# A minibinder at the strand edge of RelE

The target was RelE, the toxin of the bacterial RelE/RelB toxin-antitoxin system, and the starting design was a minibinder of 63 residues.

Target sequence: MSIMTLLPRFVEFVFLPSFERTAEGVLSESDIRELECTLLENPREGPVMRGTGGVRKARAAIEGRGKSGSARVIYLYVEARAKIYFLLCFPKNEQANLTPEQTRRIRMLVAQLEAEE

Starting design: MTEEEREKRRILRAKLPNISDELLDELVENFVEVEKGGGTYTVEYEELGDQPFVVVRPRPAAR

Predicted structure:
Amino acid sequence: MSIMTLLPRFVEFVFLPSFERTAEGVLSESDIRELECTLLENPREGPVMRGTGGVRKARAAIEGRGKSGSARVIYLYVEARAKIYFLLCFPKNEQANLTPEQTRRIRMLVAQLEAEE
Amino acid sequence: MTEEEREKRRILRAKLPNISDELLDELVENFVEVEKGGGTYTVEYEELGDQPFVVVRPRPAAR
């Protein structure tokens, strides 16, 4: 092993319209930036949701609300292209997992995003 | 590579002198694609601990 100069790592955050619509009024920009920092450190932080083609769920804390003030953020990490897509946001305790219909829609979206390169 | 792509590459290299050629080429491709769609992008340099990051956030056109 040799000591190499630390090169910057590239990460692109893509905010899909579905995320923007669902996060509006739920997460502030600073809340989103905190989640970004978590994902920069470990993009695989959130566990993979079954049947989605690799989509993960993460918890975003809402400032000033403690643990009960959080939202679930659904995202896709594409390591080969260094991209993190934010797909959906929904309030705490309203939904633990995607419905089967949502899962199918998410899987189709994932295929589209990966095909776009 | 077009002259436009070459100029963008030069500008990005000046901002990010230590990134690999492979990453720089990928950045240029991404930014050209976003601009073809009428969007813009932001590029920020961040550090978490000892690890620097180049963080990019494309802004698609409002249509």
């Amino acid at each position: 092993m040799s000591i190499m100069t630390l090169l910057p790592r590239f990460v692109e955050f893509v905010f899909l319209p579905s995320f923007e619509r669902t996060a509006e009024g739920v997460l502030s920009e600073s809340d989103i930036r905190e989640l970004e920092c978590t994902l920069l450190e470990n993009p695989r932080e959130g566990p993979v949701m079954r049947g989605t083609g690799g989509v993960r769920k993460a918890r975003a804390a809402i400032e000033g609300r403690g643990k009960s003030g959080s939202a679930r953020v659904i995202y896709l990490y594409v390591e080969a292209r260094a991209k993190i897509y934010f797909l959906l946001c929904f309030p705490k305790n309203e939904q633990a997992n995607l419905t089967p219909e949502q899962t199918r829609r998410i899987r189709m979206l994932v295929a589209q995003l990966e095909a776009e390169e | 590579m077009t002259e436009e792509e070459r100029e963008k590459r030069r500008i990005l290299r000046a901002k990010l002198p230590n990134i690999s050629d492979e990453l720089l080429d990928e950045l240029v491709e991404n930014f050209v694609e976003v601009e073809k769609g009428g969007g813009t992008y932001t590029v920020e340099y961040e550090e978490l601990g000892d690890q620097p990051f180049v963080v990019v956030r494309p802004r698609p056109a409002a249509r």

The binder laid its second strand alongside a strand of RelE, with P52, V54 and V56 making backbone hydrogen bonds to target R9, V11 and F13. Binder L48, F53 and V55 gathered around target L40, while L23 and L27, on the binder's second helix, covered target F10. Farther along the strand, binder R57 formed a salt bridge with target E36.

Nothing was measured in a laboratory: structures and outcomes alike were computed. Each variant was made from the running best, initially the starting design, and compared with it.

## Y45H

Computed against the running best, Y45H was strongly negative for binding. Y45, on the binder's first strand, had rested against target P8, and with histidine there the complex could not be placed reliably. A smaller, more polar ring may have been a poorer partner for proline.

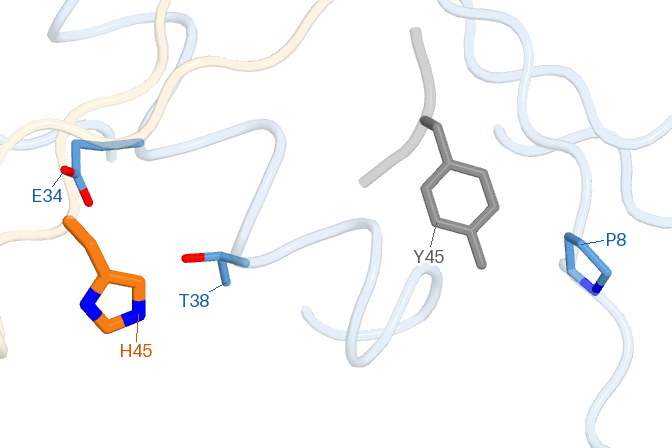
Y45H is overlaid on the earlier pose, with the old side chain gray, the new one orange, and target P8, E34 and T38 blue. The close-ups each come from a single predicted structure, whose polar contacts are dashed; some don't hold up in repeat predictions, and the text doesn't count them.

## R57D

R57D sent predicted binding sharply downward. The arginine had lain against target F15 and R33, pairing with target E36 despite the like charge of R33 nearby. No dependable pose emerged for aspartate, which plausibly lost the packing and set a negative charge near E36.

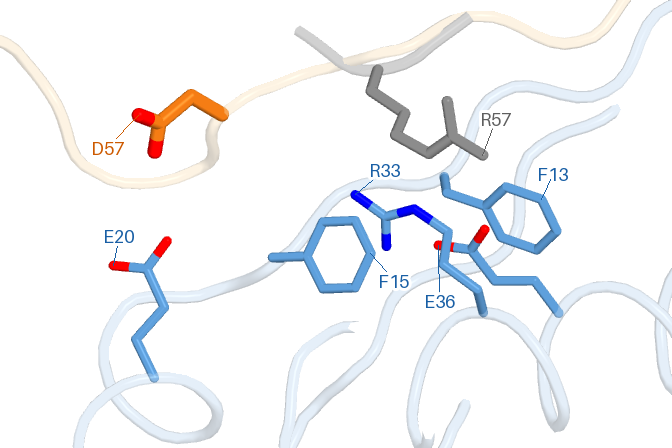
R57D is laid onto the earlier pose beside target F15, R33 and E36.

## R57K

The R57K substitution severely compromised predicted affinity. Lysine kept the charge that had attracted target E36, yet the binder's placement became uncertain. Charge alone was apparently insufficient, perhaps because arginine's flat guanidinium group can both lie against a ring such as target F15 and hydrogen-bond to a carboxylate.

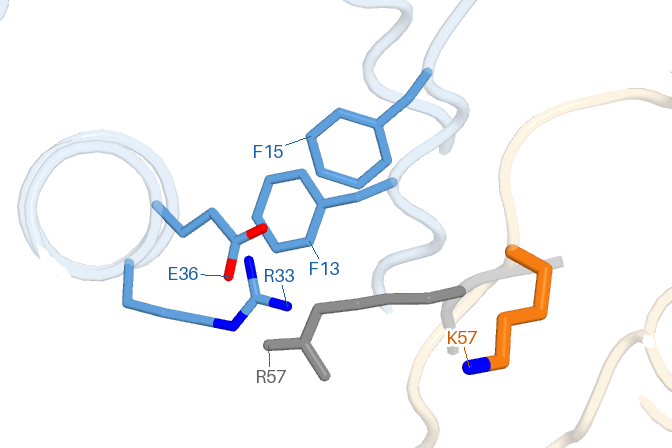
R57K is superimposed on the earlier pose with target F13, F15, R33 and E36.

## L23A+E26I

Under L23A+E26I, modelled affinity moved downward. Both positions lay on the binder's second helix, where L23 had touched target F10 and E26 had made no lasting contact. Alanine may have left F10 less covered, but the pair gave no reliable pose and neither substitution was tried alone.

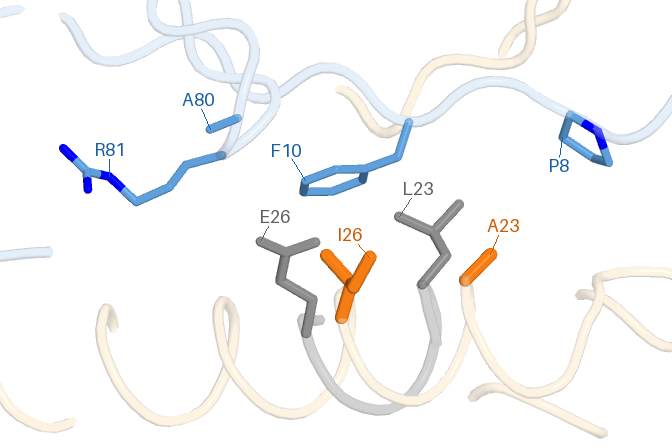
L23A+E26I is overlaid on the earlier pose near target P8, F10, A80 and R81.

## L27F

Introduced into this binder, L27F was a setback for predicted binding. L27 had also met target F10 from the second helix, and the variant's arrangement was unresolved. Phenylalanine preserved the hydrophobic character, so the difficulty probably lay in fitting a larger, rigid ring.

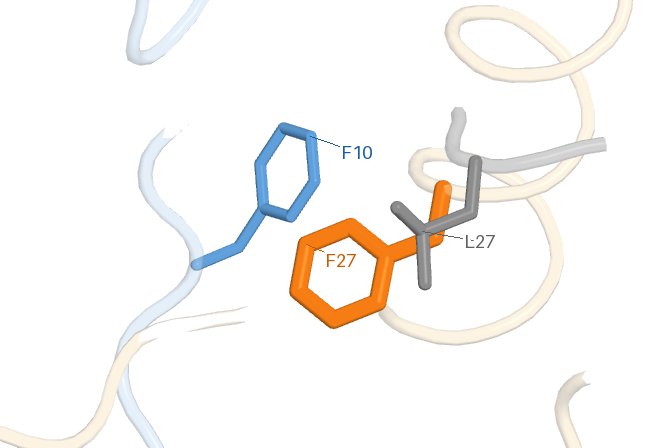
L27F is shown on the earlier pose next to target F10.

## F53S

The computed call for F53S was that binding was far down. From the binder's second strand, F53 had contacted R9 and V11 on the target strand and L40 on a target helix. Serine, which yielded no trustworthy complex, was presumably too small and polar to span that surface.

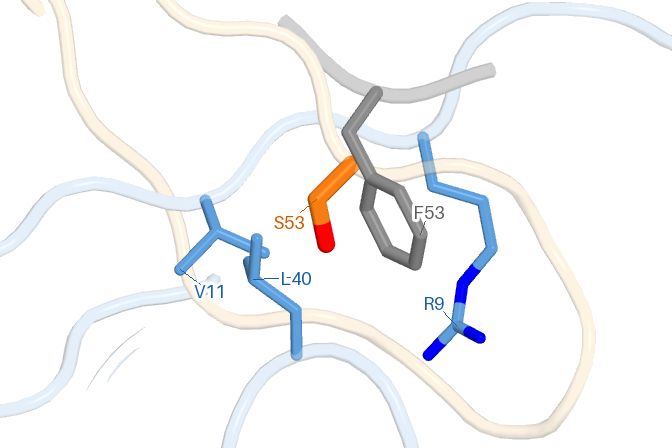
F53S is laid onto the earlier pose among target R9, V11 and L40.

## V56W

Compared with the running best, V56W was strongly negative for modelled binding. The valine had sat against target F10 and E12 while its backbone bonded to target V11 and F13. The variant could not be positioned with confidence, and its bulky indole may have crowded the paired strands.

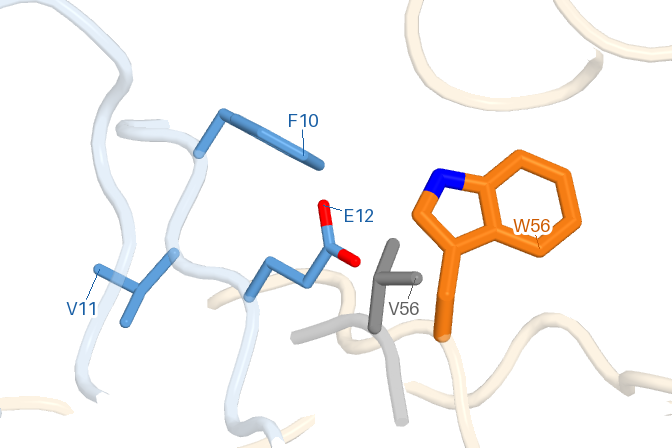
V56W is superimposed on the earlier pose beside target F10, V11 and E12.

## F53I

For F53I, the direction of predicted binding was steeply downward. No settled pose showed whether isoleucine could replace the ring against target R9, V11 and L40. The loss suggested that hydrophobicity was insufficient without the reach and flat face of phenylalanine.

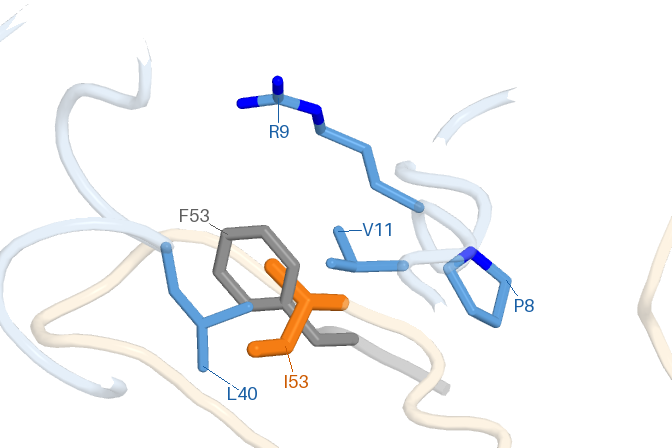
F53I is overlaid on the earlier pose with target P8, R9, V11 and L40.

## V56S

The V56S substitution greatly compromised the computed affinity of this design. Valine's contacts with target F10 and E12 could not be compared with serine's, because the new pose was uncertain. Serine favors a strand conformation less than valine does, which may have mattered for the pairing as it then stood.

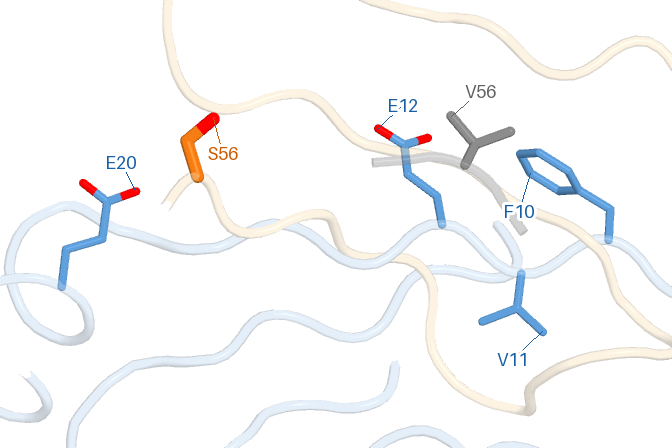
V56S is shown on the earlier pose near target F10, V11, E12 and E20.

## R57V

Under R57V, predicted affinity fell a long way. Valine suits a strand, but it could offer no salt bridge to target E36 and had little reach toward target F15 and R33. Those losses were the likely cause, although no firm pose was available to confirm it.

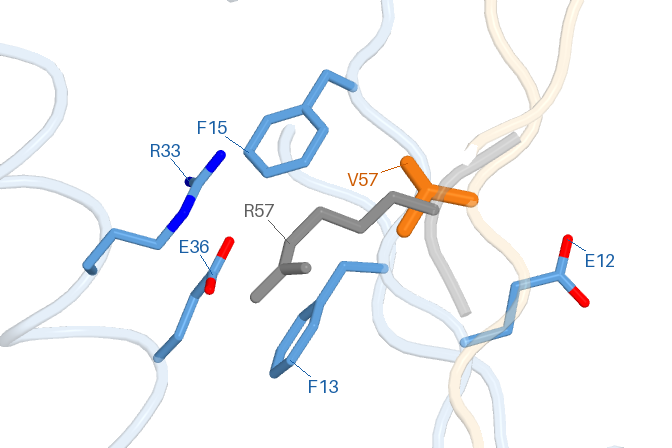
R57V is laid onto the earlier pose facing target F15, R33 and E36.

## Y45F+R57I

Introduced together, Y45F+R57I were a major setback for modelled binding. One removed the hydroxyl from the ring beside target P8, the other removed the charge paired with target E36, and the complex became poorly defined. The earlier replacements of binder R57 made isoleucine the likelier cause, but neither effect was isolated. The starting design remained the running best.

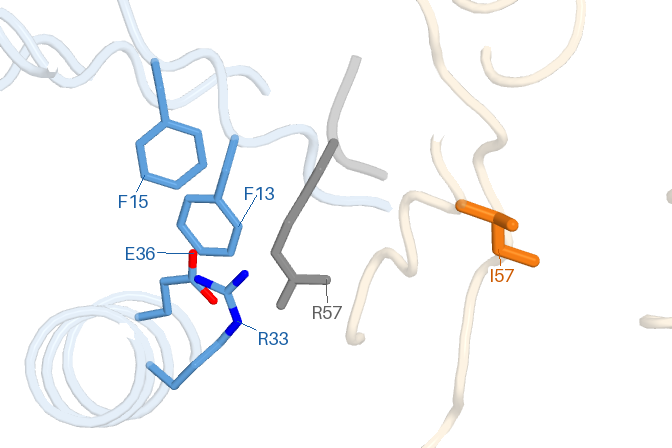
R57I is overlaid on the earlier pose with target F13, F15, R33 and E36.

## A14E+L48V

The prediction for A14E+L48V was that binding was up. Position 14, on the binder's first helix, had no persistent target contact before or after. On the first strand, L48 had touched target C37 and L40, whereas V48 touched target L40 and E41. Valine may have suited both its own strand and that helical surface, but the gain could be credited only to the pair. Both substitutions were carried forward.

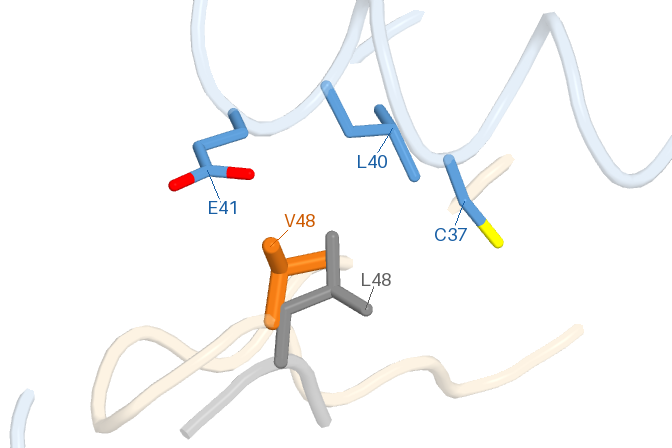
L48V is shown with target C37, L40 and E41.

## F53W

Computed against the new running best, F53W was negative for binding. Tryptophan kept the contacts with target R9, V11 and L40 and added target F10, but the surrounding packing changed. Binder L16 and I19 met F10 in place of binder L23 and V54, and binder V55 exchanged target L40 for V11. The larger ring seemed to be accommodated at its neighbors' expense, and phenylalanine was retained.

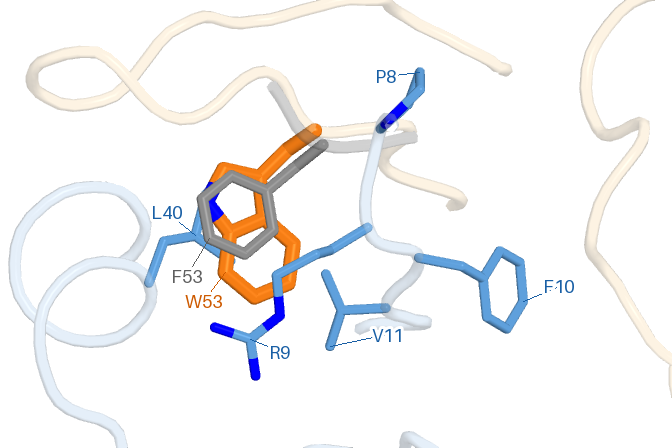
F53W is shown among target P8, R9, F10, V11 and L40.

## D50N+F53R

D50N+F53R turned predicted binding sharply downward. D50, in a binder loop, had only grazed target L6, while F53 had lain against target R9, V11 and L40. The variant had no reliable placement. A positive charge beside R9 and two hydrophobic side chains was plausibly a poor match, although a contribution from D50N could not be excluded.

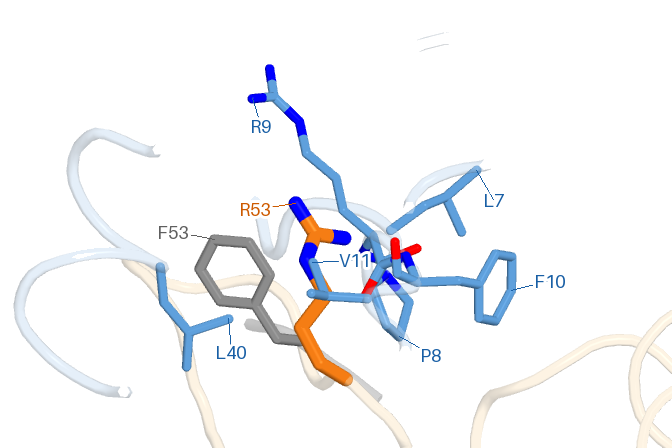
F53R is superimposed on the earlier pose near target R9, V11 and L40.

## P58V

The P58V substitution greatly boosted predicted affinity. Proline had contacted only target E12. Valine kept that contact, reached target V14, and formed backbone hydrogen bonds with target F13 and F15. Beyond it, binder P60 settled against target V14 and binder A62 against target P17.

Proline has no backbone amide hydrogen to donate, and its ring restricts the chain. Replacing it probably allowed the strands to continue pairing where they had previously stopped. P58V joined the running best.

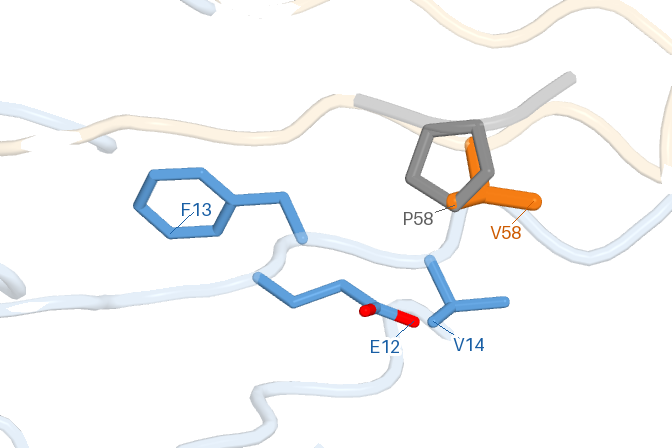
P58V is shown alongside target E12, F13 and V14.

## V56H

Under V56H, modelled affinity dropped steeply. Histidine retained the contacts with target F10 and E12 and the backbone bonds to target V11 and F13, but the binder shifted. Its R57 gained packing against target E36, R59 formed a salt bridge with target E29, P60 moved from target V14 to P17, and A62 lost its contact with P17. The ring may have been too bulky, though the contacts themselves did not explain so large a loss.

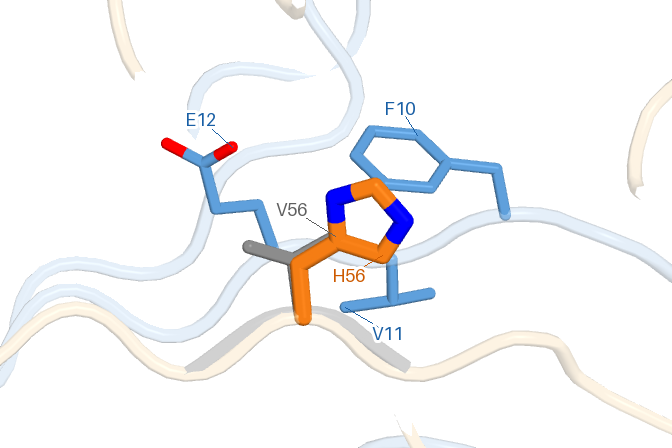
V56H is shown beside target F10, V11 and E12.

## V56S on the A14E+L48V+P58V background

Introduced into this running best, V56S was an improvement for predicted binding. Serine preserved valine's packing and backbone bonds and added a hydrogen bond to target E12. Binder R59 paired with target E29, binder P60 left target V14 for F15 and P17, and binder A62 lost target P17.

Similar rearrangements had accompanied V56H, so serine's small size and its bond to E12 were the likelier advantages. The same substitution had been very damaging in the starting design. Perhaps the longer strand pairing now held serine in place, although A14E and L48V also distinguished the backgrounds. V56S was kept.

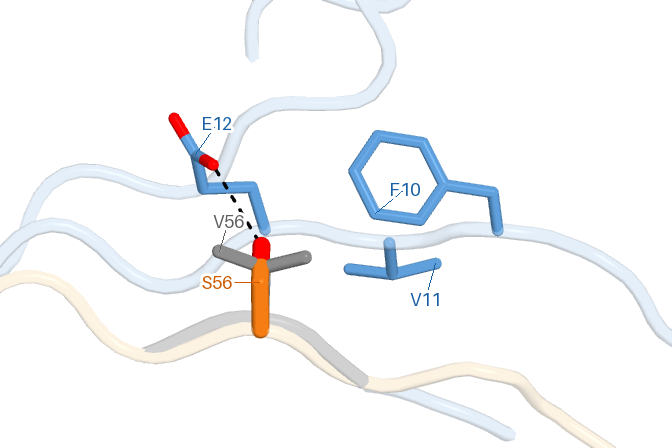
V56S is shown with target F10, V11 and E12.

## The final design

The best design overall carried A14E+L48V+V56S+P58V. Its interface was confidently modelled, and its predicted binding was far better than that of the start.

Final sequence: MTEEEREKRRILREKLPNISDELLDELVENFVEVEKGGGTYTVEYEEVGDQPFVVSRVRPAAR

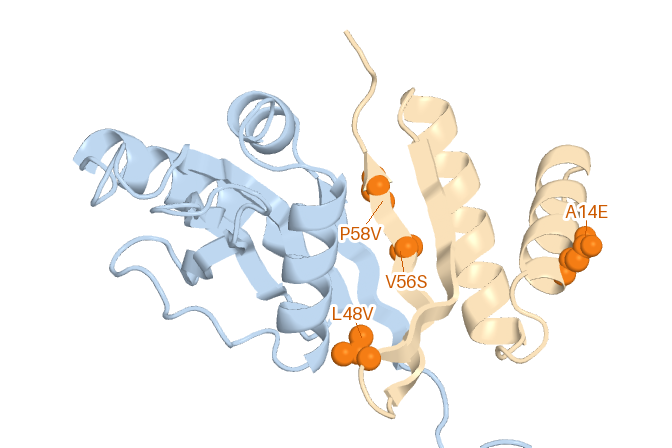
The whole final complex is shown with the target pale blue, the binder pale orange, and the side chains of A14E+L48V+V56S+P58V as orange spheres.

## What this target wanted from a binder

The predictions favored a binder strand paired with RelE from R9 through F15, using the backbone at binder positions 52, 54, 56 and 58. The largest gain came when valine replaced proline at 58 and the pairing lengthened. Position 56 called for a small side chain, with tryptophan and histidine both strongly disfavored. Serine, hydrogen-bonded to target E12, surpassed valine there only in the design with the longer pairing.

Around that strand, the predictions favored phenylalanine at binder position 53, against target R9, V11 and L40, over serine, isoleucine or the larger tryptophan. At 57 they favored arginine, against target F15 and E36, where even lysine was no substitute. Leucines at binder 23 and 27 covered target F10, with phenylalanine disfavored at 27, and tyrosine was preferred to histidine at 45. Valine at 48 sat against target L40 and E41, though its benefit was seen only together with A14E.

The changes to avoid, by these predictions, were added bulk around target F10 and replacements of binder F53 or R57, including those that preserved hydrophobicity or charge.